Scientist: The target is a universal stress protein from Mammaliicoccus: MFKRILLAYDLNLQIDVFIYELEKLTSMDKTKITLFHVISQKELEQSVRYKGIHLEVLIENKKKNLNTLVSILEKSGFECDLKIGRGDIIKEIIKESNNDTYDLIILGNKKANSEIKNILGSVTHKISKISTLPILIIKEK

The starting minibinder has 67 residues: DNYKNYEGYIPFPISDDIIGLVPYDTKEQIKRSKKVLRKYKKIAKKKGYSTESIDASLKLLDELEKQ

Predicted complex (target, then binder):
């Protein structure tokens, strides 16, 4: 039974698909999920440097959007918190995976299919080579 | 299917929407991966799902551990 899950969430993922699949894998009342979002270096440059948005405002907007998802997960029975990283997506996910006693990483992957080489986009491939944790990849439709 | 050729992990399908990856680059990773697969095997048995894919992955990890 997985007890501490790092969910590296992309804002484009459908949360109901996550909940449905998570319920197959674990007991909701004994599982804590950290919803982890990384603001990429490219997004930081576009928002902060080119559009002049203050970093604190960007982070608060991300938190507002993601807190809706936290509430949905909590209503489904999971203990959930939210963390936001910034910079290199792969380095931030690996750093967070070592920052707590996680026992599972869950990644979303757009346009994944059943073939392994097509499942492993550059992010998921690199994380799987560095991480010592098992990884589940949830495909988006 | 050439998933044995991918560096450092064994994929196993869980559903149409989920694919699991377990690492095997080191003996410590193999031990942890076997624990994960055994946990999933228990879940699959309780829900009445086949464990054949999981058993094959466990056998492969046993062979890799001996190398």
């Amino acid at each position: 039974m997985f007890k501490r899950i790092l969910l590296a969430y992309d804002l484009n993922l459908q949360i109901d698909v996550f909940i449905y699949e998570l319920e197959k894998l674990t007991s909701m009342d004994k599982t804590k999920i950290t919803l982890f979002h990384v603001i990429s270096q490219k997004e930081l440059e576009q928002s902060v440097r080119y559009k002049g948005i203050h970093l604190e405002v960007l982070i608060e907007n991300k938190k507002k959007n993601l807190n809706t998802l936290v509430s949905i997960l909590e209503k489904s029975g999971f203990e959930c918190d939210l963390k936001i990283g910034r910079g290199d997506i792969i380095k931030e996910i690996i750093k967070e995976s070592n920052n707590d006693t996680y026992d599972l990483i869950i990644l979303g992957n757009k346009k994944a299919n059943s073939e392994i080489k097509n499942i492993l986009g550059s992010v998921t491939h690199k994380i799987s080579k560095i991480s010592t944790l098992p990884i589940l990849i949830i495909k988006e439709k | 299917d050439n998933y044995k050729n991918y560096e450092g992990y064994i994929p196993f399908p869980i559903s149409d929407d989920i694919i699991g990856l377990v690492p095997y680059d080191t003996k410590e990773q193999i031990k942890r991966s076997k624990k994960v697969l055994r946990k999933y095997k228990k879940i699959a048995k309780k829900k009445g799902y086949s464990t054949e894919s999981i058993d094959a992955s466990l056998k492969l990890l046993d062979e890799l551990e001996k190398q």

Where does it sit?

Colleague: Its third strand pairs with the target strand running from I135 to K139. Its first two strands lie against the target's I116, L120 and S128, and its first helix covers the target's F2 and L25. All the structures and binding outcomes here come from computation, not measurement.

Scientist: Is this binder improved by S15N/D25P, in strand 2 and a loop?

Colleague: It appears not; predicted binding worsens. S15 only grazes the target's E21, and D25 its K129. The candidate cannot be placed reliably, so contacts offer no explanation, and the start remains the parent.

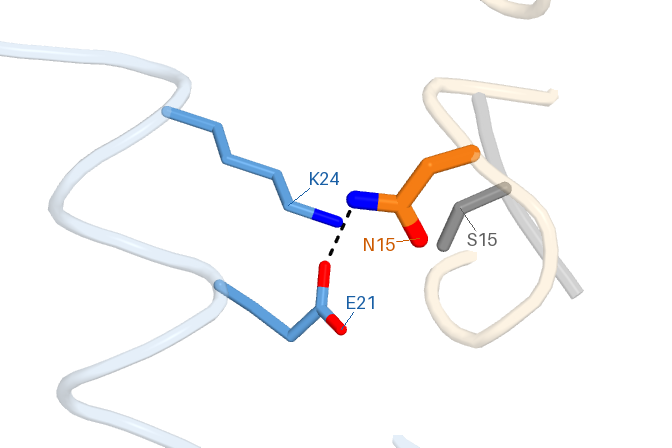
S15N near target E21 and K24, with the old side chain gray, the new one orange and target residues blue. Here and below, any dashes link polar atoms that lie close in one sampled model; some don't hold up in repeat predictions, and the text doesn't count them.

Scientist: Does P11V/K47N, in strand 2 and helix 1, cost us any binding?

Colleague: No, it gains a great deal of predicted binding. V11 keeps proline's contact with the target's I116 and adds L120, while N47 settles against the target's K24, which lysine hardly reached. Valine suits a strand, and asparagine removes a like charge, so either could help. Both go into the new parent.

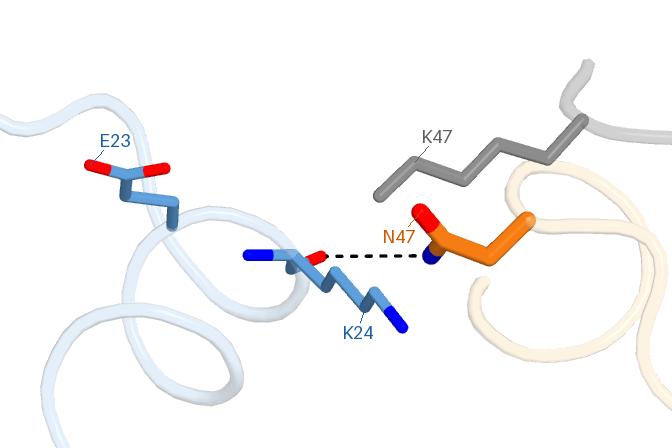
K47N beside target E23 and K24.

Scientist: Summarise the consequence of K4R/R32L, in strand 1 and helix 1.

Colleague: Reduced binding is predicted. R4 rests on the target's I116 as lysine did, and position 32 still just brushes its T132. These contacts don't explain the decline.

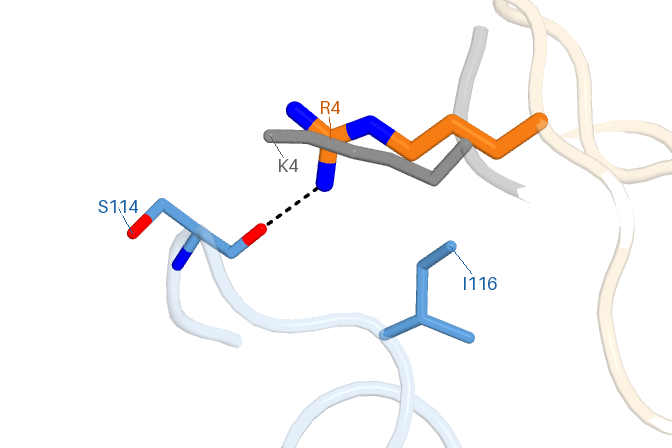
K4R beside target S114 and I116.

Scientist: I need a binder at least as good as the parent. Does D17E/K46F, in a loop and helix 1, clear that bar?

Colleague: No, it is predicted to fall short. E17 retains the backbone hydrogen bond to the target's K139 and the salt bridge to its K141, but leaves its V17 and E21. Neither residue at 46 steadily touches the target. The longer acid may fit less well, though the mutations can't be separated.

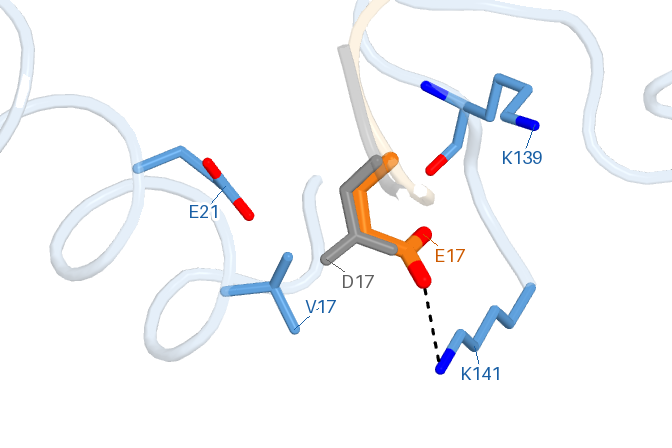
D17E among target V17, E21, K139 and K141.

Scientist: Is L21P/N47G, in strand 3 and helix 1, a favourable change?

Colleague: No, it is predicted to be highly unfavourable. L21 lay against the target's L120 and S128, and N47 against its K24; now no dependable complex emerges. Proline lacks the backbone NH used in strand pairing, and glycine tends to loosen helices, so both are suspects.

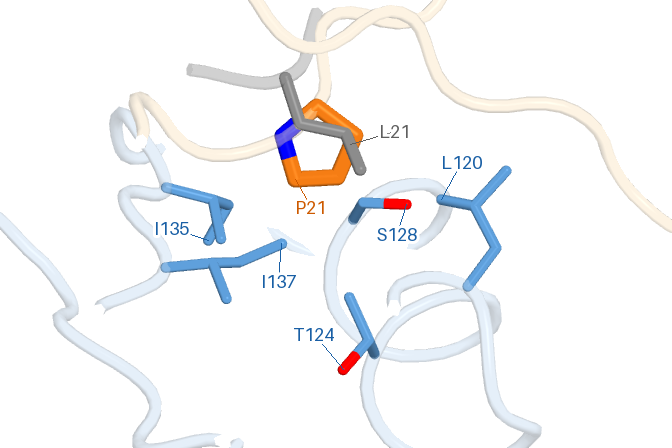
L21P, overlaid on the parent's pose, with target L120, T124, S128, I135 and I137.

Scientist: Does I14V, in strand 2, improve the binder?

Colleague: It appears not; modelled binding worsens. Both side chains only skim the target's L136. The missing methyl group might matter within the binder's own fold, but the interface gives no clear reason.

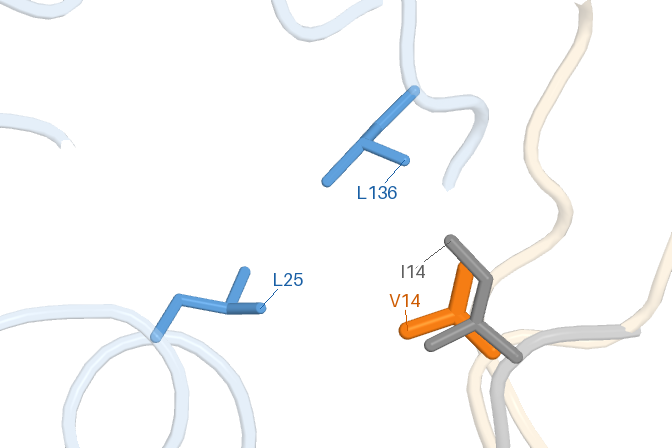
I14V near target L25 and L136.

Scientist: Does K4S/N47A, in strand 1 and helix 1, cost us anything?

Colleague: Yes, some predicted binding is lost. S4 gives up lysine's contact with the target's I116, while A47 still meets its K24. Serine may be too short to cover that hydrophobic surface, although alanine could contribute too.

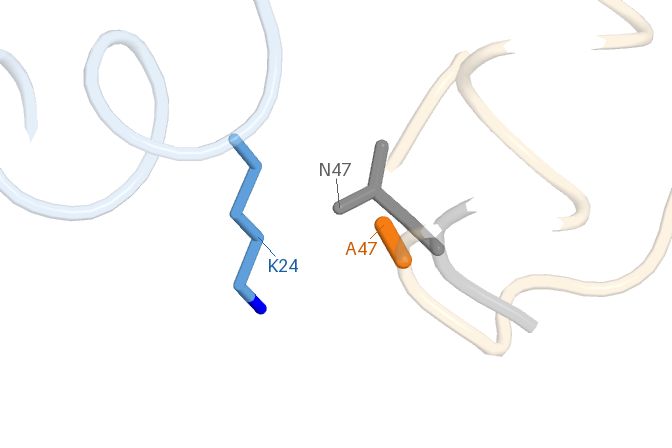
N47A beside target K24.

Scientist: What is the consequence of L21F alone, in strand 3?

Colleague: Weaker predicted binding. The ring keeps the target's S128 and reaches its I135 and I137, but loses L120, and the binder's Y9 comes away from S128. The extra bulk probably disturbs neighbouring packing.

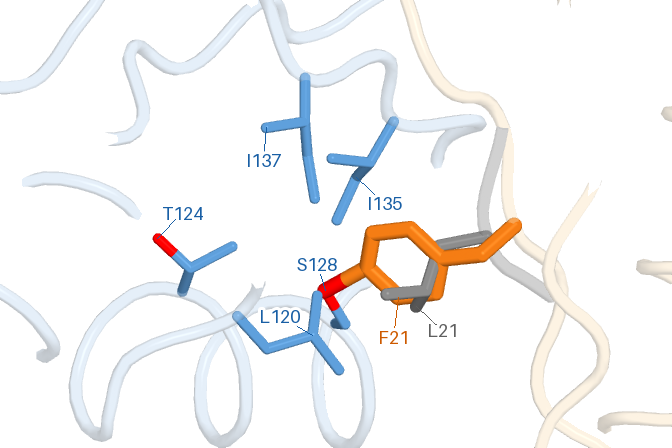
L21F among target L120, T124, S128, I135 and I137.

Scientist: Is Y40N, in helix 1, at least as good as the parent?

Colleague: No, the prediction falls far short. Tyrosine lies against the target's F2 and L136, and with asparagine the binder has no convincing placement. A small polar side chain presumably cannot replace a ring on that hydrophobic patch.

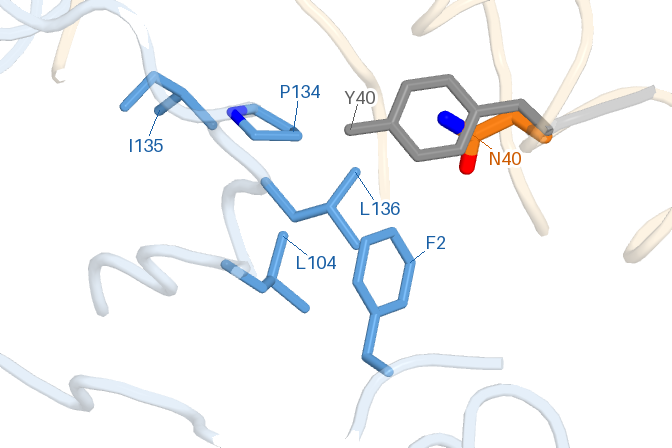
Y40N, overlaid on the parent's pose, with target F2, L104, P134, I135 and L136.

Scientist: Could you say whether I19L/P23V, both in strand 3, is favourable?

Colleague: Unfavourable, by the prediction. L19 preserves isoleucine's contacts with the target's I119 and K139 and its backbone bond to I137. V23 presses against the target's S128 and K129, where proline only grazed S128, and the binder's Y9 loses S128. Valine may crowd that tyrosine, or leucine may suit the strand less well.

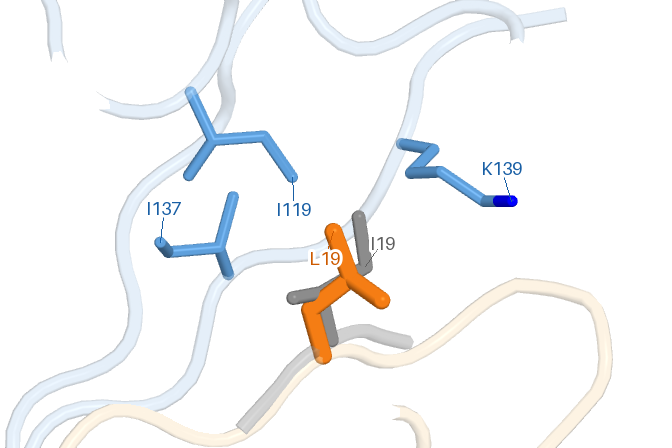
I19L beside target I119, I137 and K139.

Scientist: Is the binder improved by R32L on its own, in helix 1?

Colleague: It appears not; computed binding worsens. Either residue makes only glancing contact with the target's T132, so the cause is unclear. This mutation could account for the earlier K4R/R32L decline, leaving K4R unjudged.

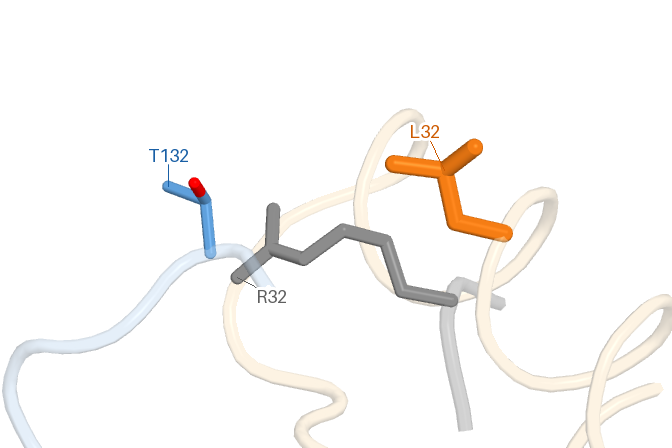
R32L near target T132.

Scientist: Is there a binding cost to K4F/I18M, in strands 1 and 3?

Colleague: No, there is a large predicted gain. Position 4 moves from the target's I116 to its L120, and M18 keeps isoleucine's contacts with its E21 and L136. The binder's Y9 gains I135 and its I19 gains I116, while Y6 loses I116. An aromatic ring and a flexible methionine may fit these hydrophobic surfaces better, but neither earns sole credit. This becomes the parent.

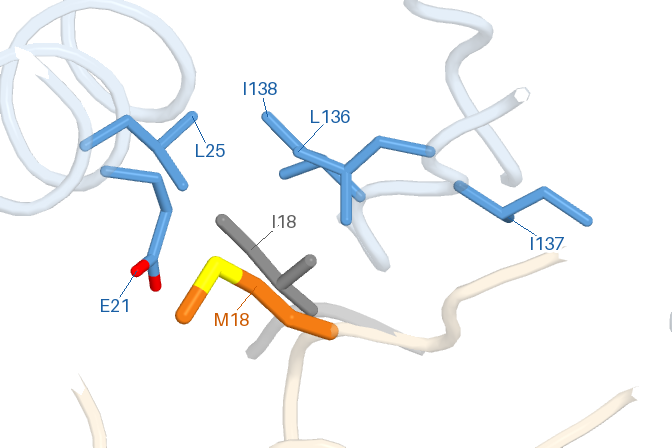
I18M among target E21, L25, L136, I137 and I138.

Scientist: Summarise the effect of E7N, in the loop after strand 1.

Colleague: Enhanced binding is predicted. Glutamate simply leaned on the target's K129. Asparagine keeps that contact and hydrogen bonds to the target's S128 and the backbone of its H125, while the binder's Y6 gains S128 and Y9 gains L133. A short amide that can both donate and accept hydrogen bonds seems well matched to this polar spot. E7N joins the parent.

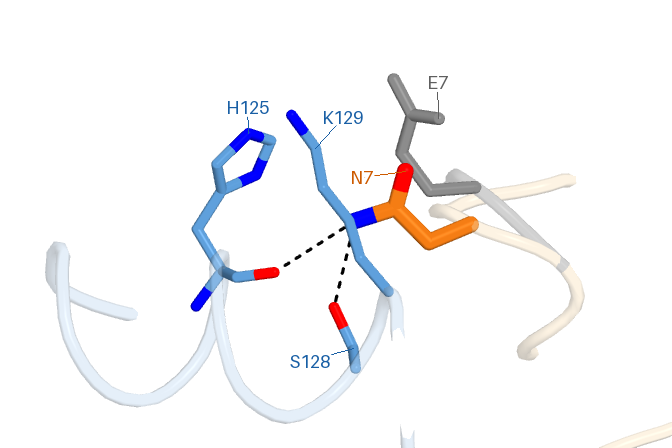
E7N beside target H125, S128 and K129.

Scientist: Does I19F/Y49Q, in strand 3 and the loop after helix 1, at least match that parent?

Colleague: No, it is predicted to be far worse. F19 keeps its backbone pairing but loses the target's L120, and Q49 lacks tyrosine's hydrogen bond to the target's K24. Despite new contacts elsewhere, the binder's Y6 leaves H125 and S128. The bulky ring may shift the sheet, though the lost hydrogen bond could matter as well.

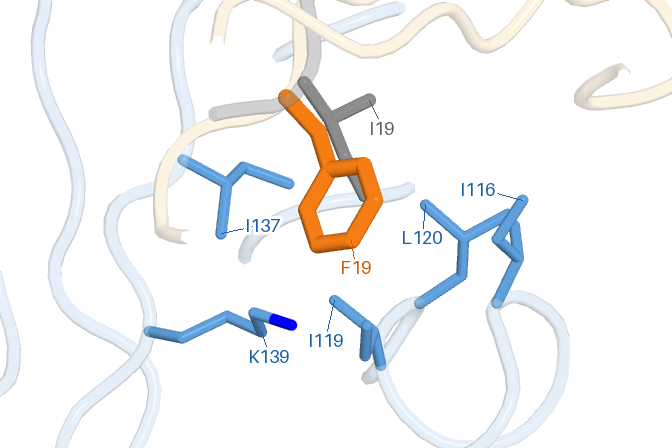
I19F among target I116, I119, L120, I137 and K139.

Scientist: Is D16E, in the loop before strand 3, favourable?

Colleague: Neutral; predicted binding is about the same. The backbone hydrogen bond to the target's K139 fades to a light touch, and the binder's Y3 loses I116. Those contacts seem dispensable with the charge retained. The parent keeps D16.

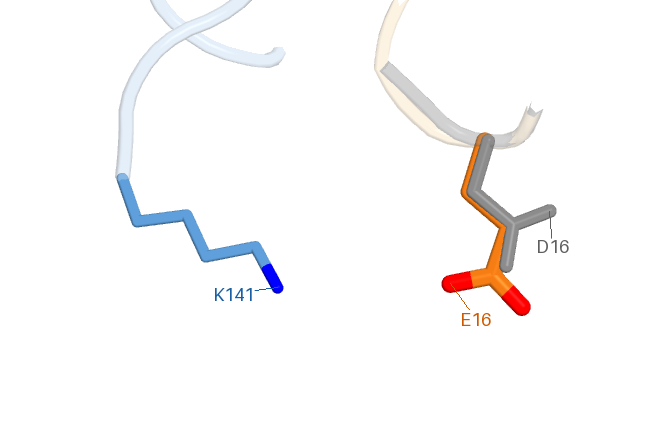
D16E near target K141.

Scientist: Does D16F/D17F, in that same loop, improve things?

Colleague: It appears not; predicted binding worsens sharply. Both backbone bonds to the target's K139 survive, but F17, lying against its V17 and E21, cannot form the salt bridge to K141. The binder's Y6 also loses H125. Removing two acids near the target's lysines probably outweighs any relief of repulsion from E21.

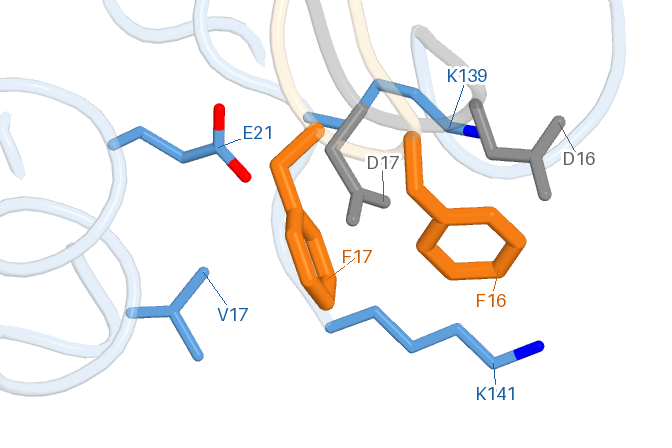
D16F/D17F with target V17, E21, K139 and K141.

Scientist: Does M18I/N47K, restoring two starting residues in strand 3 and helix 1, cost us binding?

Colleague: Yes, predicted binding drops. Methionine spans the target's E21, L25 and L136, whereas isoleucine keeps only E21. K47 still contacts the target's K24, but brings a like charge. Shorter reach and repulsion are both plausible causes.

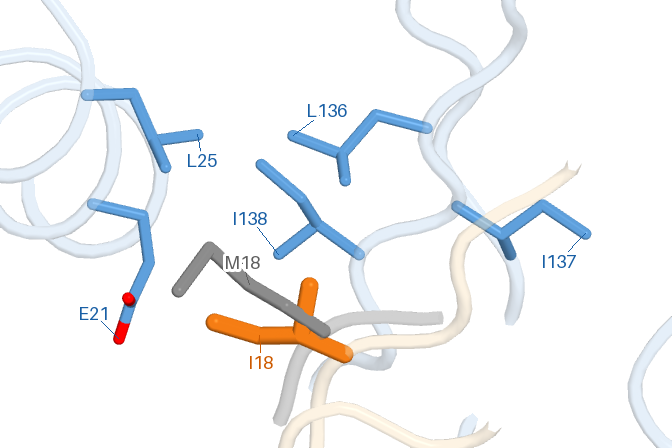
M18I among target E21, L25, L136, I137 and I138.

Scientist: What is the consequence of Y40V/I43D, both in helix 1?

Colleague: Greatly reduced binding is predicted. V40 loses the target's F2 and L136 and merely grazes its L25. D43 stays by the target's K24 but loses L25, and the binder's Y49 no longer hydrogen bonds to K24. Shrinking one side chain and charging the other likely uncovers the hydrophobic patch.

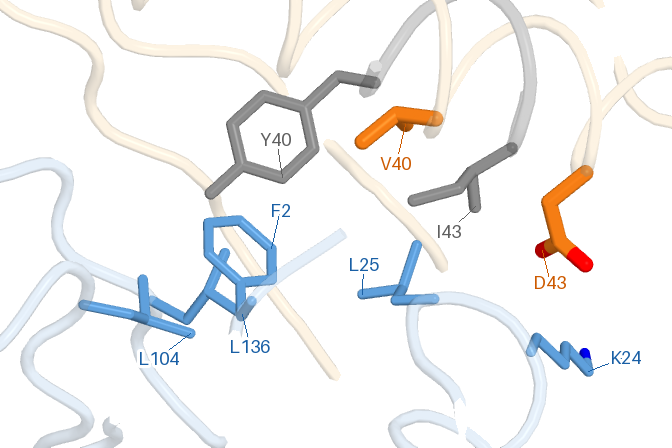
Y40V/I43D with target F2, K24, L25, L104 and L136.

Scientist: Which design comes out best overall?

Colleague: The one carrying K4F/E7N/P11V/I18M/K47N, with a confidently modelled interface and far better predicted binding than the start: DNYFNYNGYIVFPISDDMIGLVPYDTKEQIKRSKKVLRKYKKIAKKNGYSTESIDASLKLLDELEKQ

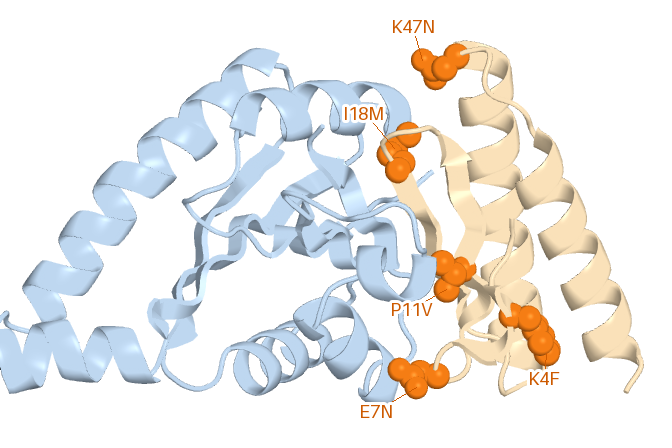
The final complex, with the target pale blue, the binder pale orange and side chains that differ from the start as orange spheres.

Scientist: So what does this target want from a binder?

Colleague: The predictions favour a strand that pairs with the target's I135, I137 and K139, with aliphatic side chains at binder positions 19 and 21 and a flexible methionine at 18 reaching the target's L25 and L136. They favour hydrophobic cover for the target's I116 and L120, such as the binder's V11, and an aromatic ring at 40 over the target's F2 and L136, with I43 alongside. F4 arrives with a large gain but has no steady target contact in the final model, so its role is uncertain.

Around that core, they favour asparagine at 7 for the target's H125 and S128, flanked by the binder's Y6 and Y9, aspartate at 17 for the target's K141, and the uncharged N47 and Y49 beside its K24. They disfavour a smaller residue at 40 and a ring at 21. On the weaker evidence of paired mutations, they also argue against proline at 21, a ring at 19, an acid at 43 and stripping the acids from 16 and 17. Even positions with little target contact, such as 14 and 32, are not necessarily free to change.